The target is a molybdenum cofactor guanylyltransferase from Parvularculaceae.

Target sequence: MRIAVILSGGKASRMGGADKGALELNGKRLIDIVIDRLAPQADQVLISGPRNYETGLVNVPDRRDGPAGPAGGLWSALAWIQYNYPAETVGFFTAPVDGPFLLSDLCERLHASEKSSVAKDEAGLHPTFAWWRIEDLDTAFNEIVVNEGVSLKSLAKAAAAKEVSFPGDHYFRNINTPEDLAAAEAEGARL

Starting minibinder sequence: LSEKQEKKLKQATQALNFQAHYSTKLLRKQMKNASGEDRKKYKKEFISDMKKFLKNFLDVVDSL

Folding the sequences together gives this model.
């Protein structure tokens, strides 16, 4: 069973982050764009974060005992998958809610090996776009002090994740600001 | 119940069971060596969390 998890927020994002999943790009919420791109590539899509966005998908909020930030989302998703699907999957894919330009074959490209993997392009490493083997992620969380904030880059290193290269710098762009939205909308209008 | 309503109820039940399991596990860990003030804090957090999880489940039931 192929599971994809949308990372939509965490403990650290509540102080200054707008609700990015509700932001609209060309009249469509970012959460809905990411769902539409992931759903054809997965058997199940989960939302990790504080909101379901009225999508009808399973929503897994951060746990009180997990790390801050996106790693808290992985912590909670890992626990949920192990509890509900202990024999049905060996890993899960992630993508951030603020990354609406992901490829329609992202999951296939990330699953090219038997190891965990993270996306890389000309702009750098994008560990929010990843394939996490449960076994690797369990090991990584046991090696890292989870009481503190944990970066996904550090977690990927501890998981011995492979870097998977993609061309250009478009597919893993984040929408962080009104300027990012405006640029993305102007770009689509020229096509 | 419709097929969509059955799925929604099943998912809500799974969510409640998951949260009860891990909230109880956390509470046991926290209580192991806790002082009187910390024990009061952890119990309050547990009750608050469980009320939230139950409310989410009941909201689903109400929407069926």
């Amino acid at each position: 069973m192929r599971i994809a998890v949308i990372l939509s927020g965490g403990k650290a994002s509540r102080m200054g982050g707008a609700d990015k999943g509700a932001l609209e790009l060309n009249g469509k919420r970012l959460i809905d764009i990411v769902i539409d791109r992931l759903a054809p590539q997965a058997d199940q899509v989960l939302i990790s974060g504080p909101r379901n966005y009225e999508t009808g998908l399973v929503n897994v909020p951060d746990r009180r005992d997990g790390p801050a930030g996106p790693a808290g989302g992985l912590w909670s998703a890992l626990a949920w998958i192990q509890y509900n699907y202990p024999a049905e999957t060996v890993g899960f894919f992630t993508a951030p809610v603020d990354g609406p330009f992901l490829l329609s074959d992202l999951c296939e490209r990330l699953h090219a090996s038997e190891k965990s993997s993270v996306a890389k392009d000309e702009a750098g490493l994008h560990p929010t776009f990843a394939w996490w083997r449960i076994e690797d992620l369990d090991t990584a969380f046991n090696e890292i002090v989870v009481n503190e904030g944990v970066s996904l880059k550090s977690l990927a290193k501890a998981a011995a994740a492979k870097e998977v290269s993609f061309p250009g710098d478009h597919y893993f762009r984040n929408i962080n600001t009104p300027e990012d939205l405006a640029a993305a909308e102007a770009e689509g209008a020229r096509l | 119940l419709s097929e969509k309503q059955e799925k929604k109820l099943k998912q809500a039940t799974q969510a409640l069971n998951f949260q009860a399991h891990y909230s109880t596990k956390l509470l046991r860990k926290q209580m192991k060596n806790a002082s009187g003030e910390d024990r009061k804090k952890y119990k309050k957090e547990f009750i608050s969390d469980m009320k939230k999880f139950l409310k989410n489940f009941l909201d689903v039931v109400d929407s069926l």

Every structure and change in binding described here is a computed prediction, not a laboratory measurement.

## Trial 1: Gln19 and Leu26

On the binder's first helix, Gln19 grazes target Pro61, and Leu26 rests against target Arg64 and Asp65. What happens if we mutate glutamine 19 to glycine and leucine 26 to glutamine?

The variant scores far below its parent, the starting design, and has no reliable bound position. Glycine may loosen the helix, and glutamine may pack less well than leucine, but we cannot separate the two effects.

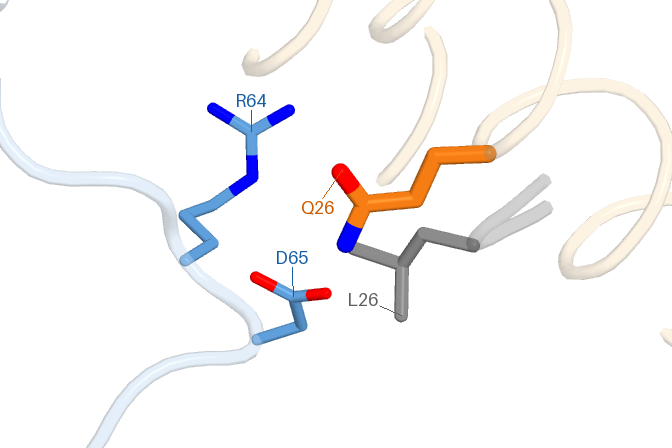
Leucine 26 to glutamine near target Arg64 and Asp65, with the old side chain gray, the new one orange and the target's residues blue. In every panel, a dashed line is a polar contact in that particular model; the description keeps to bonds found in a majority of the models.

## Trial 2: Phe18 and Leu26

Binder Phe18, also on the first helix, nestles among target Arg63, Ala79, Trp80 and Tyr83. What do you expect from phenylalanine 18 to leucine, together with leucine 26 to asparagine beside target Arg64 and Asp65?

The pair is predicted to be very harmful, so the parent stays. The binder cannot be placed with confidence, and lost nonpolar contact at either site could be responsible.

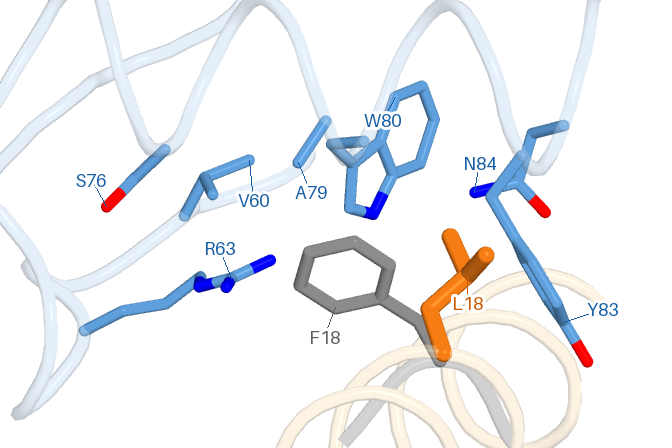
Phenylalanine 18 to leucine, overlaid on the parent's pose, among target Arg63, Ala79, Trp80 and Tyr83.

## Trial 3: Asn17 and Phe18

Binder Asn17 only brushes target Tyr83, one wall of the pocket around binder Phe18. How does the design fare with asparagine 17 to tryptophan and phenylalanine 18 to isoleucine?

It is expected to be a much weaker binder and is set aside. No dependable complex emerges. Isoleucine may fill the pocket poorly, or the bulky tryptophan may get in the way.

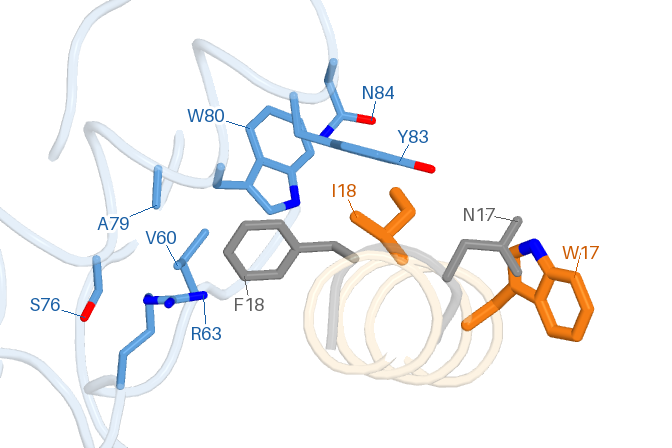
Phenylalanine 18 to isoleucine and asparagine 17 to tryptophan, near target Ala79, Trp80 and Tyr83.

## Trial 4: His21 and Tyr22

One turn along, binder His21 leans on target Tyr83, while binder Tyr22 touches target Arg63, Ala79 and Tyr83. What follows from histidine 21 to asparagine and tyrosine 22 to threonine?

Together they are predicted to destabilize the complex severely, and the parent stands. With the binder's placement uncertain, we can only suggest that two small polar side chains cover too little of the surface the rings occupied.

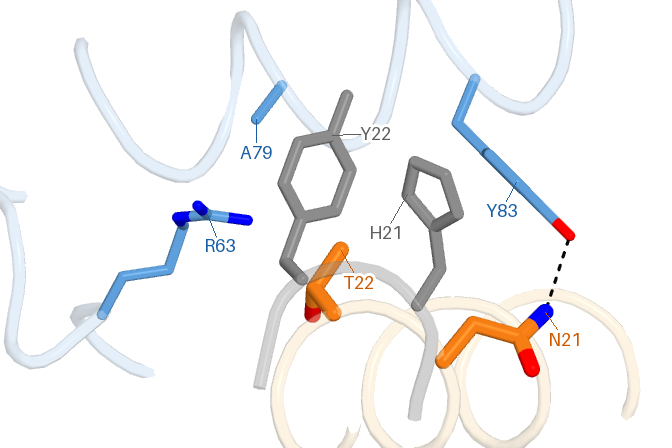
Tyrosine 22 to threonine and histidine 21 to asparagine, with target Arg63, Ala79 and Tyr83.

## Trial 5: Ser23 and Glu45

Binder Ser23 has no consistent target contact, while Glu45, on the second helix, lies against target Arg64 and forms a salt bridge with it. What about serine 23 to aspartate with glutamate 45 to valine?

This variant scores above the parent and replaces it. Asp23 now supplies a salt bridge to target Arg64, and Val45 rests against that arginine. Binder Lys7 and Gln11 gain hydrogen bonds to the backbone of target Gly56, and binder Phe18 reaches target Pro61. Arginine's charged tip and nonpolar stem may suit this division of labor, though neither mutation can take the credit alone.

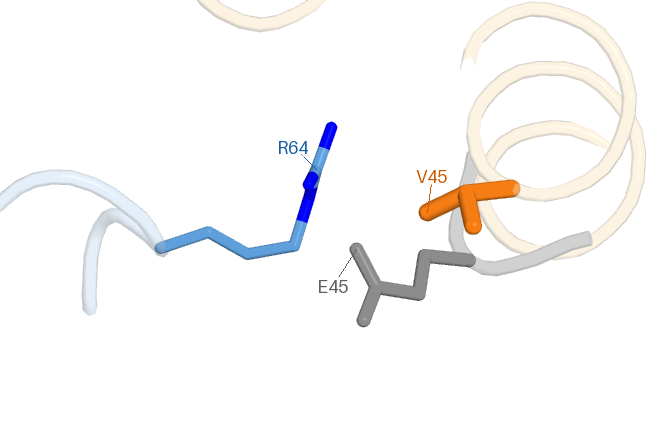
Glutamate 45 to valine beside target Arg64.

## Trial 6: Asn17

Binder Asn17 sits at the edge of target Tyr83. What does adding a charge, with asparagine 17 to glutamate, do here?

The mutation is predicted to be harmless but brings no gain, so it is not kept. Glu17 touches the ring just as lightly, probably too lightly for its charge to matter.

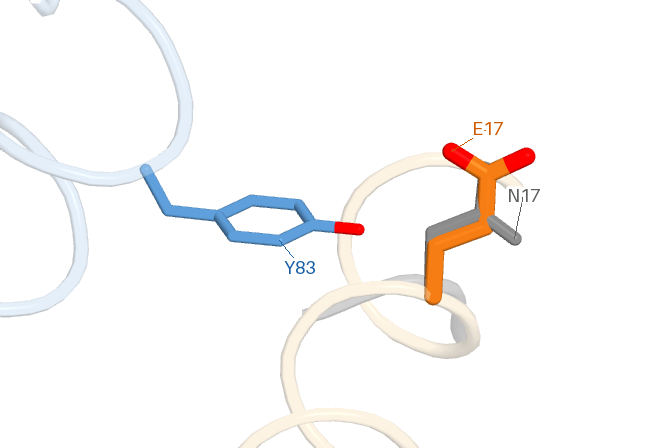
Asparagine 17 to glutamate beside target Tyr83.

## Trial 7: Tyr22

Binder Tyr22 contacts target Arg63, Ala79 and Tyr83, and hydrogen-bonds to the Ala79 backbone. Which way does tyrosine 22 to leucine move the design?

It is predicted to stabilize the complex, giving a new parent. Leu22 retains only the contact with target Arg63, but binder Ala15 now meets target Trp80, and binder Gln19 hydrogen-bonds to Arg63 through both backbone and side chain. A slimmer residue may let the helix settle better, outweighing the local losses.

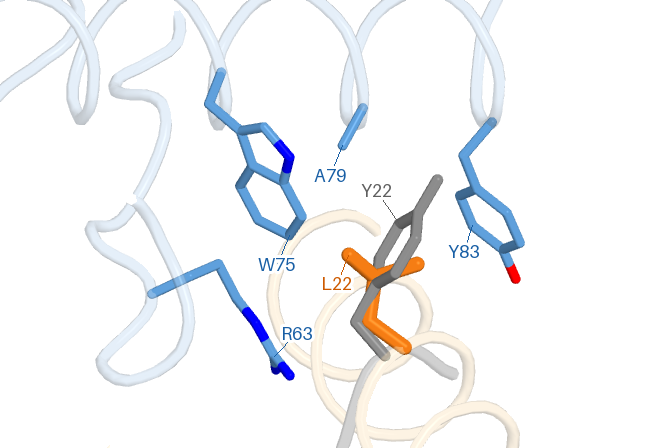
Tyrosine 22 to leucine with target Arg63, Trp75, Ala79 and Tyr83.

## Trial 8: Phe18 and Leu22

Binder Phe18 touches target Pro61, Arg63, Ala79, Trp80 and Tyr83, and binder Leu22 shares Arg63. What if we combine phenylalanine 18 to leucine with leucine 22 to threonine?

The result scores far below the parent and is dropped, with no trustworthy bound structure. Both mutations remove nonpolar surface. Suspicion falls on position 18, though this pair cannot settle the matter.

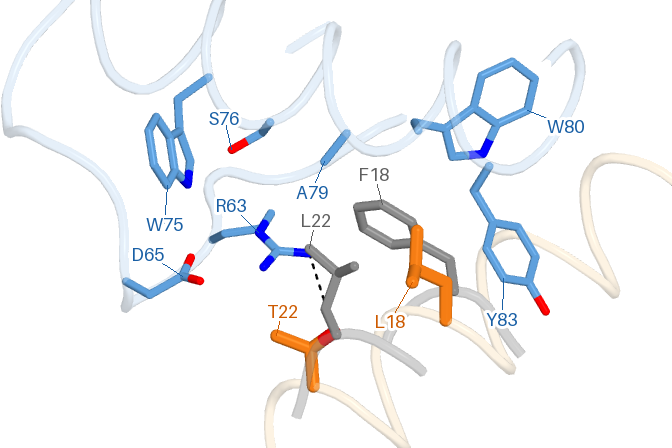
Phenylalanine 18 to leucine and leucine 22 to threonine, near target Arg63, Trp75, Trp80 and Tyr83.

## Trial 9: Leu22

Binder Leu22 touches only target Arg63. How does leucine 22 to methionine compare?

We get what is expected to be a stronger binder, and Met22 is carried forward. It keeps target Arg63 and adds Trp75 and Ala79. Its flexible, unbranched chain probably reaches nonpolar surface that leucine misses, without the bulk of tyrosine.

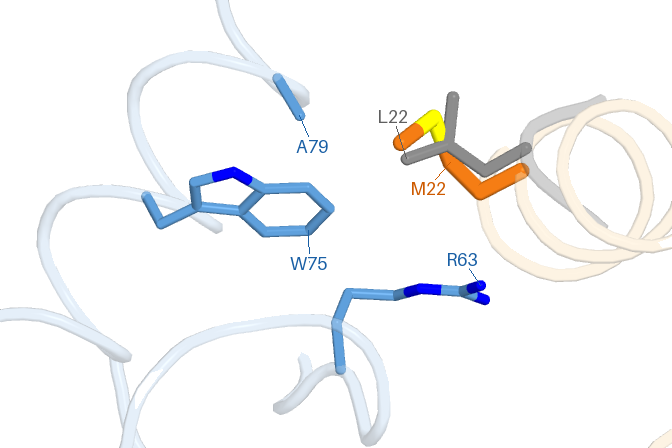
Leucine 22 to methionine with target Arg63, Trp75 and Ala79.

## Trial 10: Phe18

Binder Phe18 still lies among target Pro61, Arg63, Ala79, Trp80 and Tyr83. What does phenylalanine 18 to leucine do by itself?

Even alone, it is predicted to be very harmful, and the parent keeps Phe18. The variant finds no convincing position on the target. Hydrophobicity is apparently insufficient: a pocket lined with aromatic residues seems to favor a broad, flat ring.

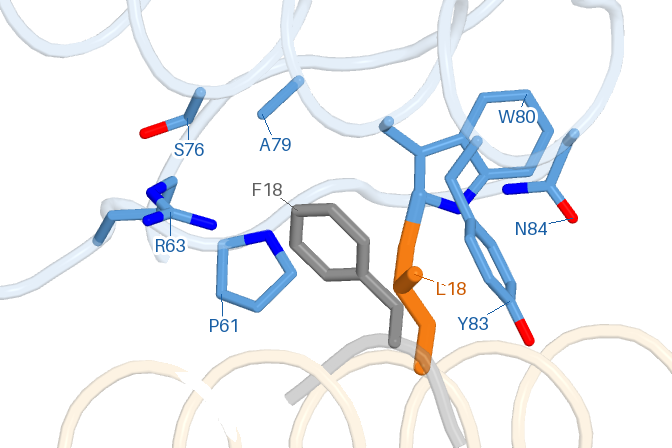
Phenylalanine 18 to leucine among target Pro61, Arg63, Ala79, Trp80 and Tyr83.

## Trial 11: Gln19

Binder Gln19 touches target Pro61 and hydrogen-bonds to target Arg63. What would you predict for glutamine 19 to glutamate?

It scores about level with the parent and is not adopted. Glu19 forms a salt bridge with target Arg63, but the hydrogen bonds go, and neither it nor binder Phe18 holds target Pro61. The gain and losses may simply cancel.

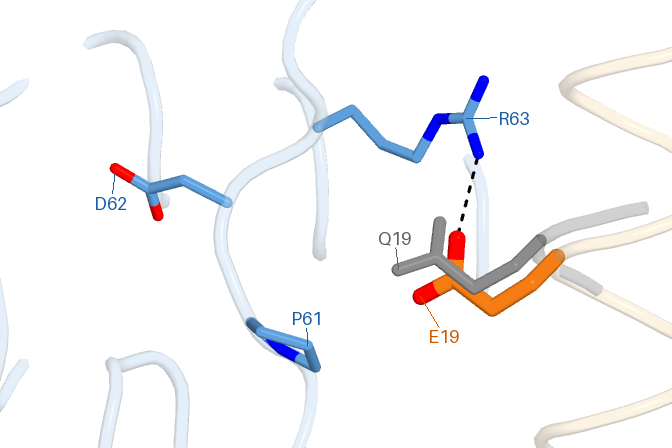
Glutamine 19 to glutamate near target Pro61, Asp62 and Arg63.

## Trial 12: Phe18

Return to binder Phe18, in its pocket beside target Trp80 and Tyr83. How does phenylalanine 18 to valine fare?

A much weaker binder is expected, so the parent is unchanged. The bound arrangement is uncertain, but valine is probably too short for the pocket, and its branching near the backbone is poorly suited to a helix.

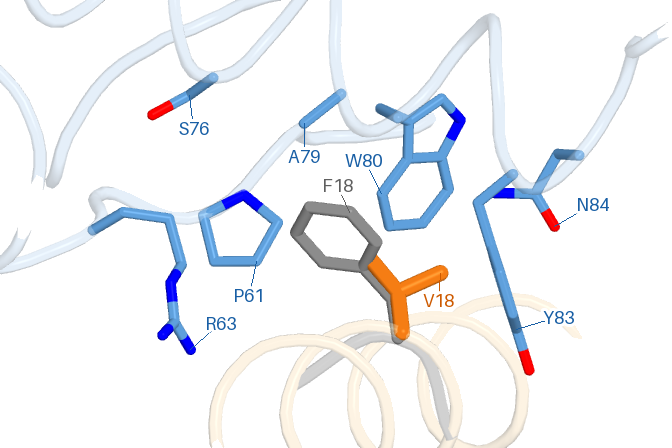
Phenylalanine 18 to valine, overlaid on the parent's pose, with target Arg63, Ala79, Trp80 and Tyr83.

## Trial 13: Lys7

Early in the first helix, binder Lys7 hydrogen-bonds to the backbone of target Gly56. What comes of lysine 7 to glutamine?

The mutation is predicted to make little difference, and Lys7 stays. Gln7 makes the same bond, suggesting that a positive charge is unnecessary here. Binder Gln19 loses its backbone hydrogen bond to target Arg63 at no evident cost.

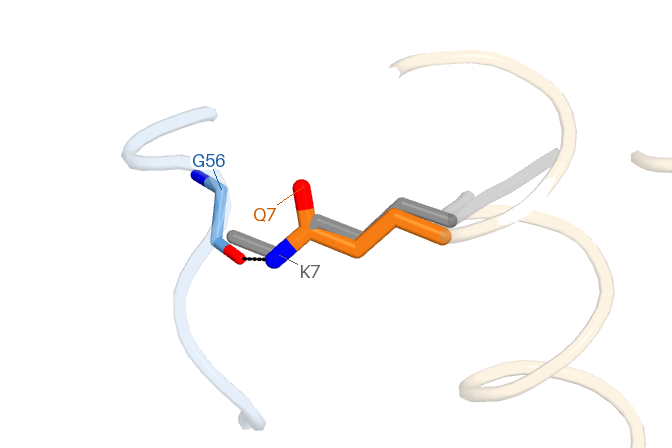
Lysine 7 to glutamine beside target Gly56.

## Trial 14: Ala15

Binder Ala15, a turn before Phe18, now makes only glancing contact with target Trp80. What happens with alanine 15 to methionine?

This is predicted to be helpful, and the variant becomes the parent. Met15 lies against target Pro61 and Trp80, likely filling space that alanine leaves open. That seems to outweigh binder Phe18 and Gln19 losing target Pro61, and binder Lys7 losing its bond to target Gly56.

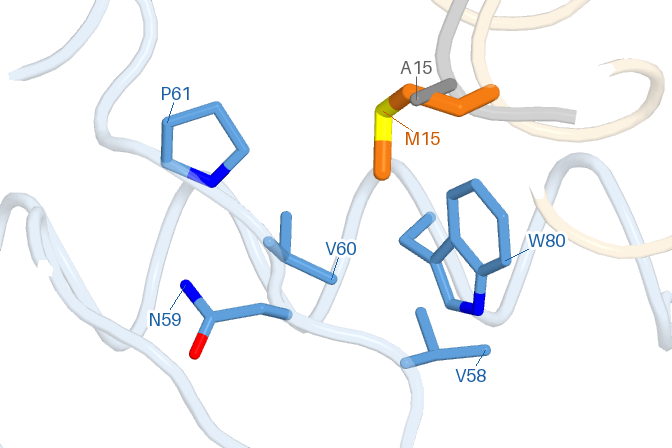
Alanine 15 to methionine near target Val58, Val60, Pro61 and Trp80.

## Trial 15: Gln11 and Asp49

Binder Gln11 touches target Val58 and hydrogen-bonds to the target's Gly56 backbone. On the binder's second helix, Asp49 forms a salt bridge with target Arg64. Where do glutamine 11 to valine and aspartate 49 to methionine leave us?

The variant scores far below the parent and is discarded. Val11 and Met49 still touch target Val58 and Arg64, respectively, but both polar links vanish. Binder Met22 shifts from target Arg63 and Ala79 to Tyr83, and binder Gln19 loses its bond to Arg63. One or both polar links may help align the binder.

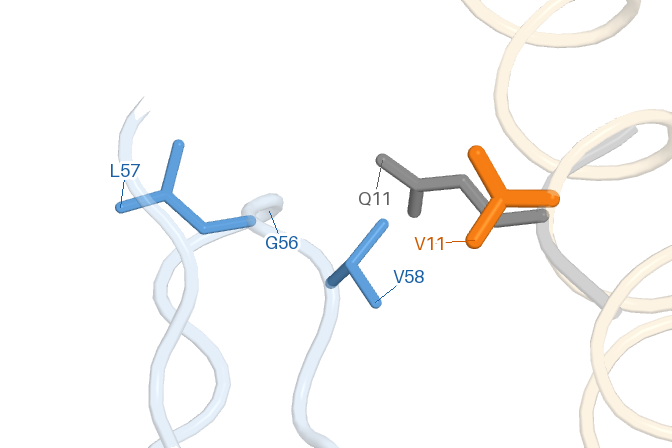
Glutamine 11 to valine with target Gly56, Leu57 and Val58.

## Trial 16: Phe53

Binder Phe53, on the second helix, just skims target Arg63. What is the effect of phenylalanine 53 to histidine?

Predicted binding is about the same, and the parent is retained. His53 remains peripheral, which may explain the tolerance. The backbone of binder Met22 gains a hydrogen bond to target Arg63, while binder Asp23 loses its salt bridge to target Arg64.

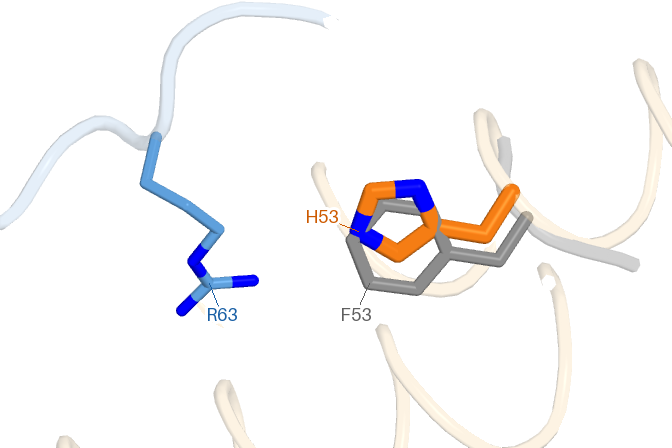
Phenylalanine 53 to histidine beside target Arg63.

## Trial 17: Phe18

With Met15 in place, binder Phe18 contacts target Arg63, Ala79, Trp80 and Tyr83. What do you make of phenylalanine 18 to glutamine?

It is predicted to destabilize the complex greatly and is rejected. There is no reliable structure to inspect, but a polar amide is probably a poor substitute for a ring in this largely nonpolar pocket.

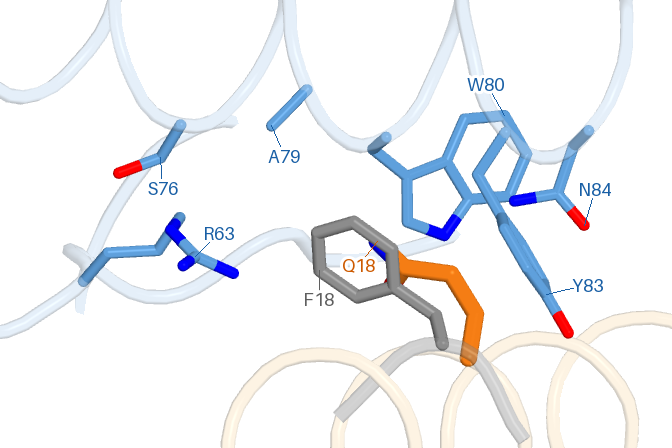
Phenylalanine 18 to glutamine among target Arg63, Ala79, Trp80 and Tyr83.

## Trial 18: Asp23

Binder Asp23 now forms salt bridges with target Arg63 and Arg64. How does the complex respond to aspartate 23 to phenylalanine?

The mutation is predicted to be very harmful, so Asp23 remains. Phe23 finds no lasting contact, and binder Gln19 loses its hydrogen bond to target Arg63. The likely cause is the loss of negative charge beside the two arginines.

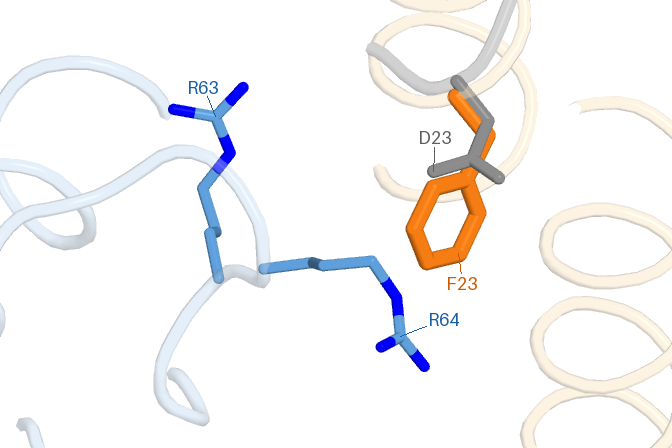
Aspartate 23 to phenylalanine near target Arg63 and Arg64.

## What the predictions favor

The best design is the variant from trial 14, which scores far above the start and carries Met15, Met22, Asp23 and Val45.

Final sequence: LSEKQEKKLKQATQMLNFQAHMDTKLLRKQMKNASGEDRKKYKKVFISDMKKFLKNFLDVVDSL

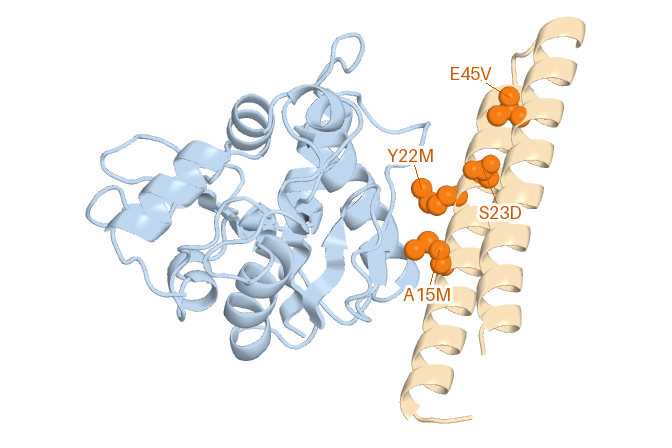
The whole final complex, with the target pale blue, the binder pale orange and the side chains that differ from the start as orange spheres.

In the confidently predicted interface, the binder's first helix makes most of the contacts. The clearest preference is for phenylalanine at position 18, against target Arg63, Ala79, Trp80 and Tyr83. Around it, the predictions favor long, flexible nonpolar side chains: binder Met15 against target Pro61 and Trp80, and binder Met22 against target Arg63, Trp75 and Ala79.

Target Arg63 and Arg64 appear to want acidic partners, especially binder Asp23, while binder position 19 accepts glutamine or glutamate. Other preferences are less certain because they rest on paired mutations: binder Gln11 bonding to target Gly56, binder His21 against target Tyr83, binder Leu26 against target Asp65, and binder Val45 and Asp49 beside target Arg64. Binder positions 7, 17 and 53 each tolerate the one substitution tested alone.

The predictions argue against smaller aliphatic or polar residues at binder position 18, a bulky tyrosine at 22, and replacing the acid at 23 with a hydrophobic ring. They also favor keeping the polar links at 11 and 49 over trading both for nonpolar contact.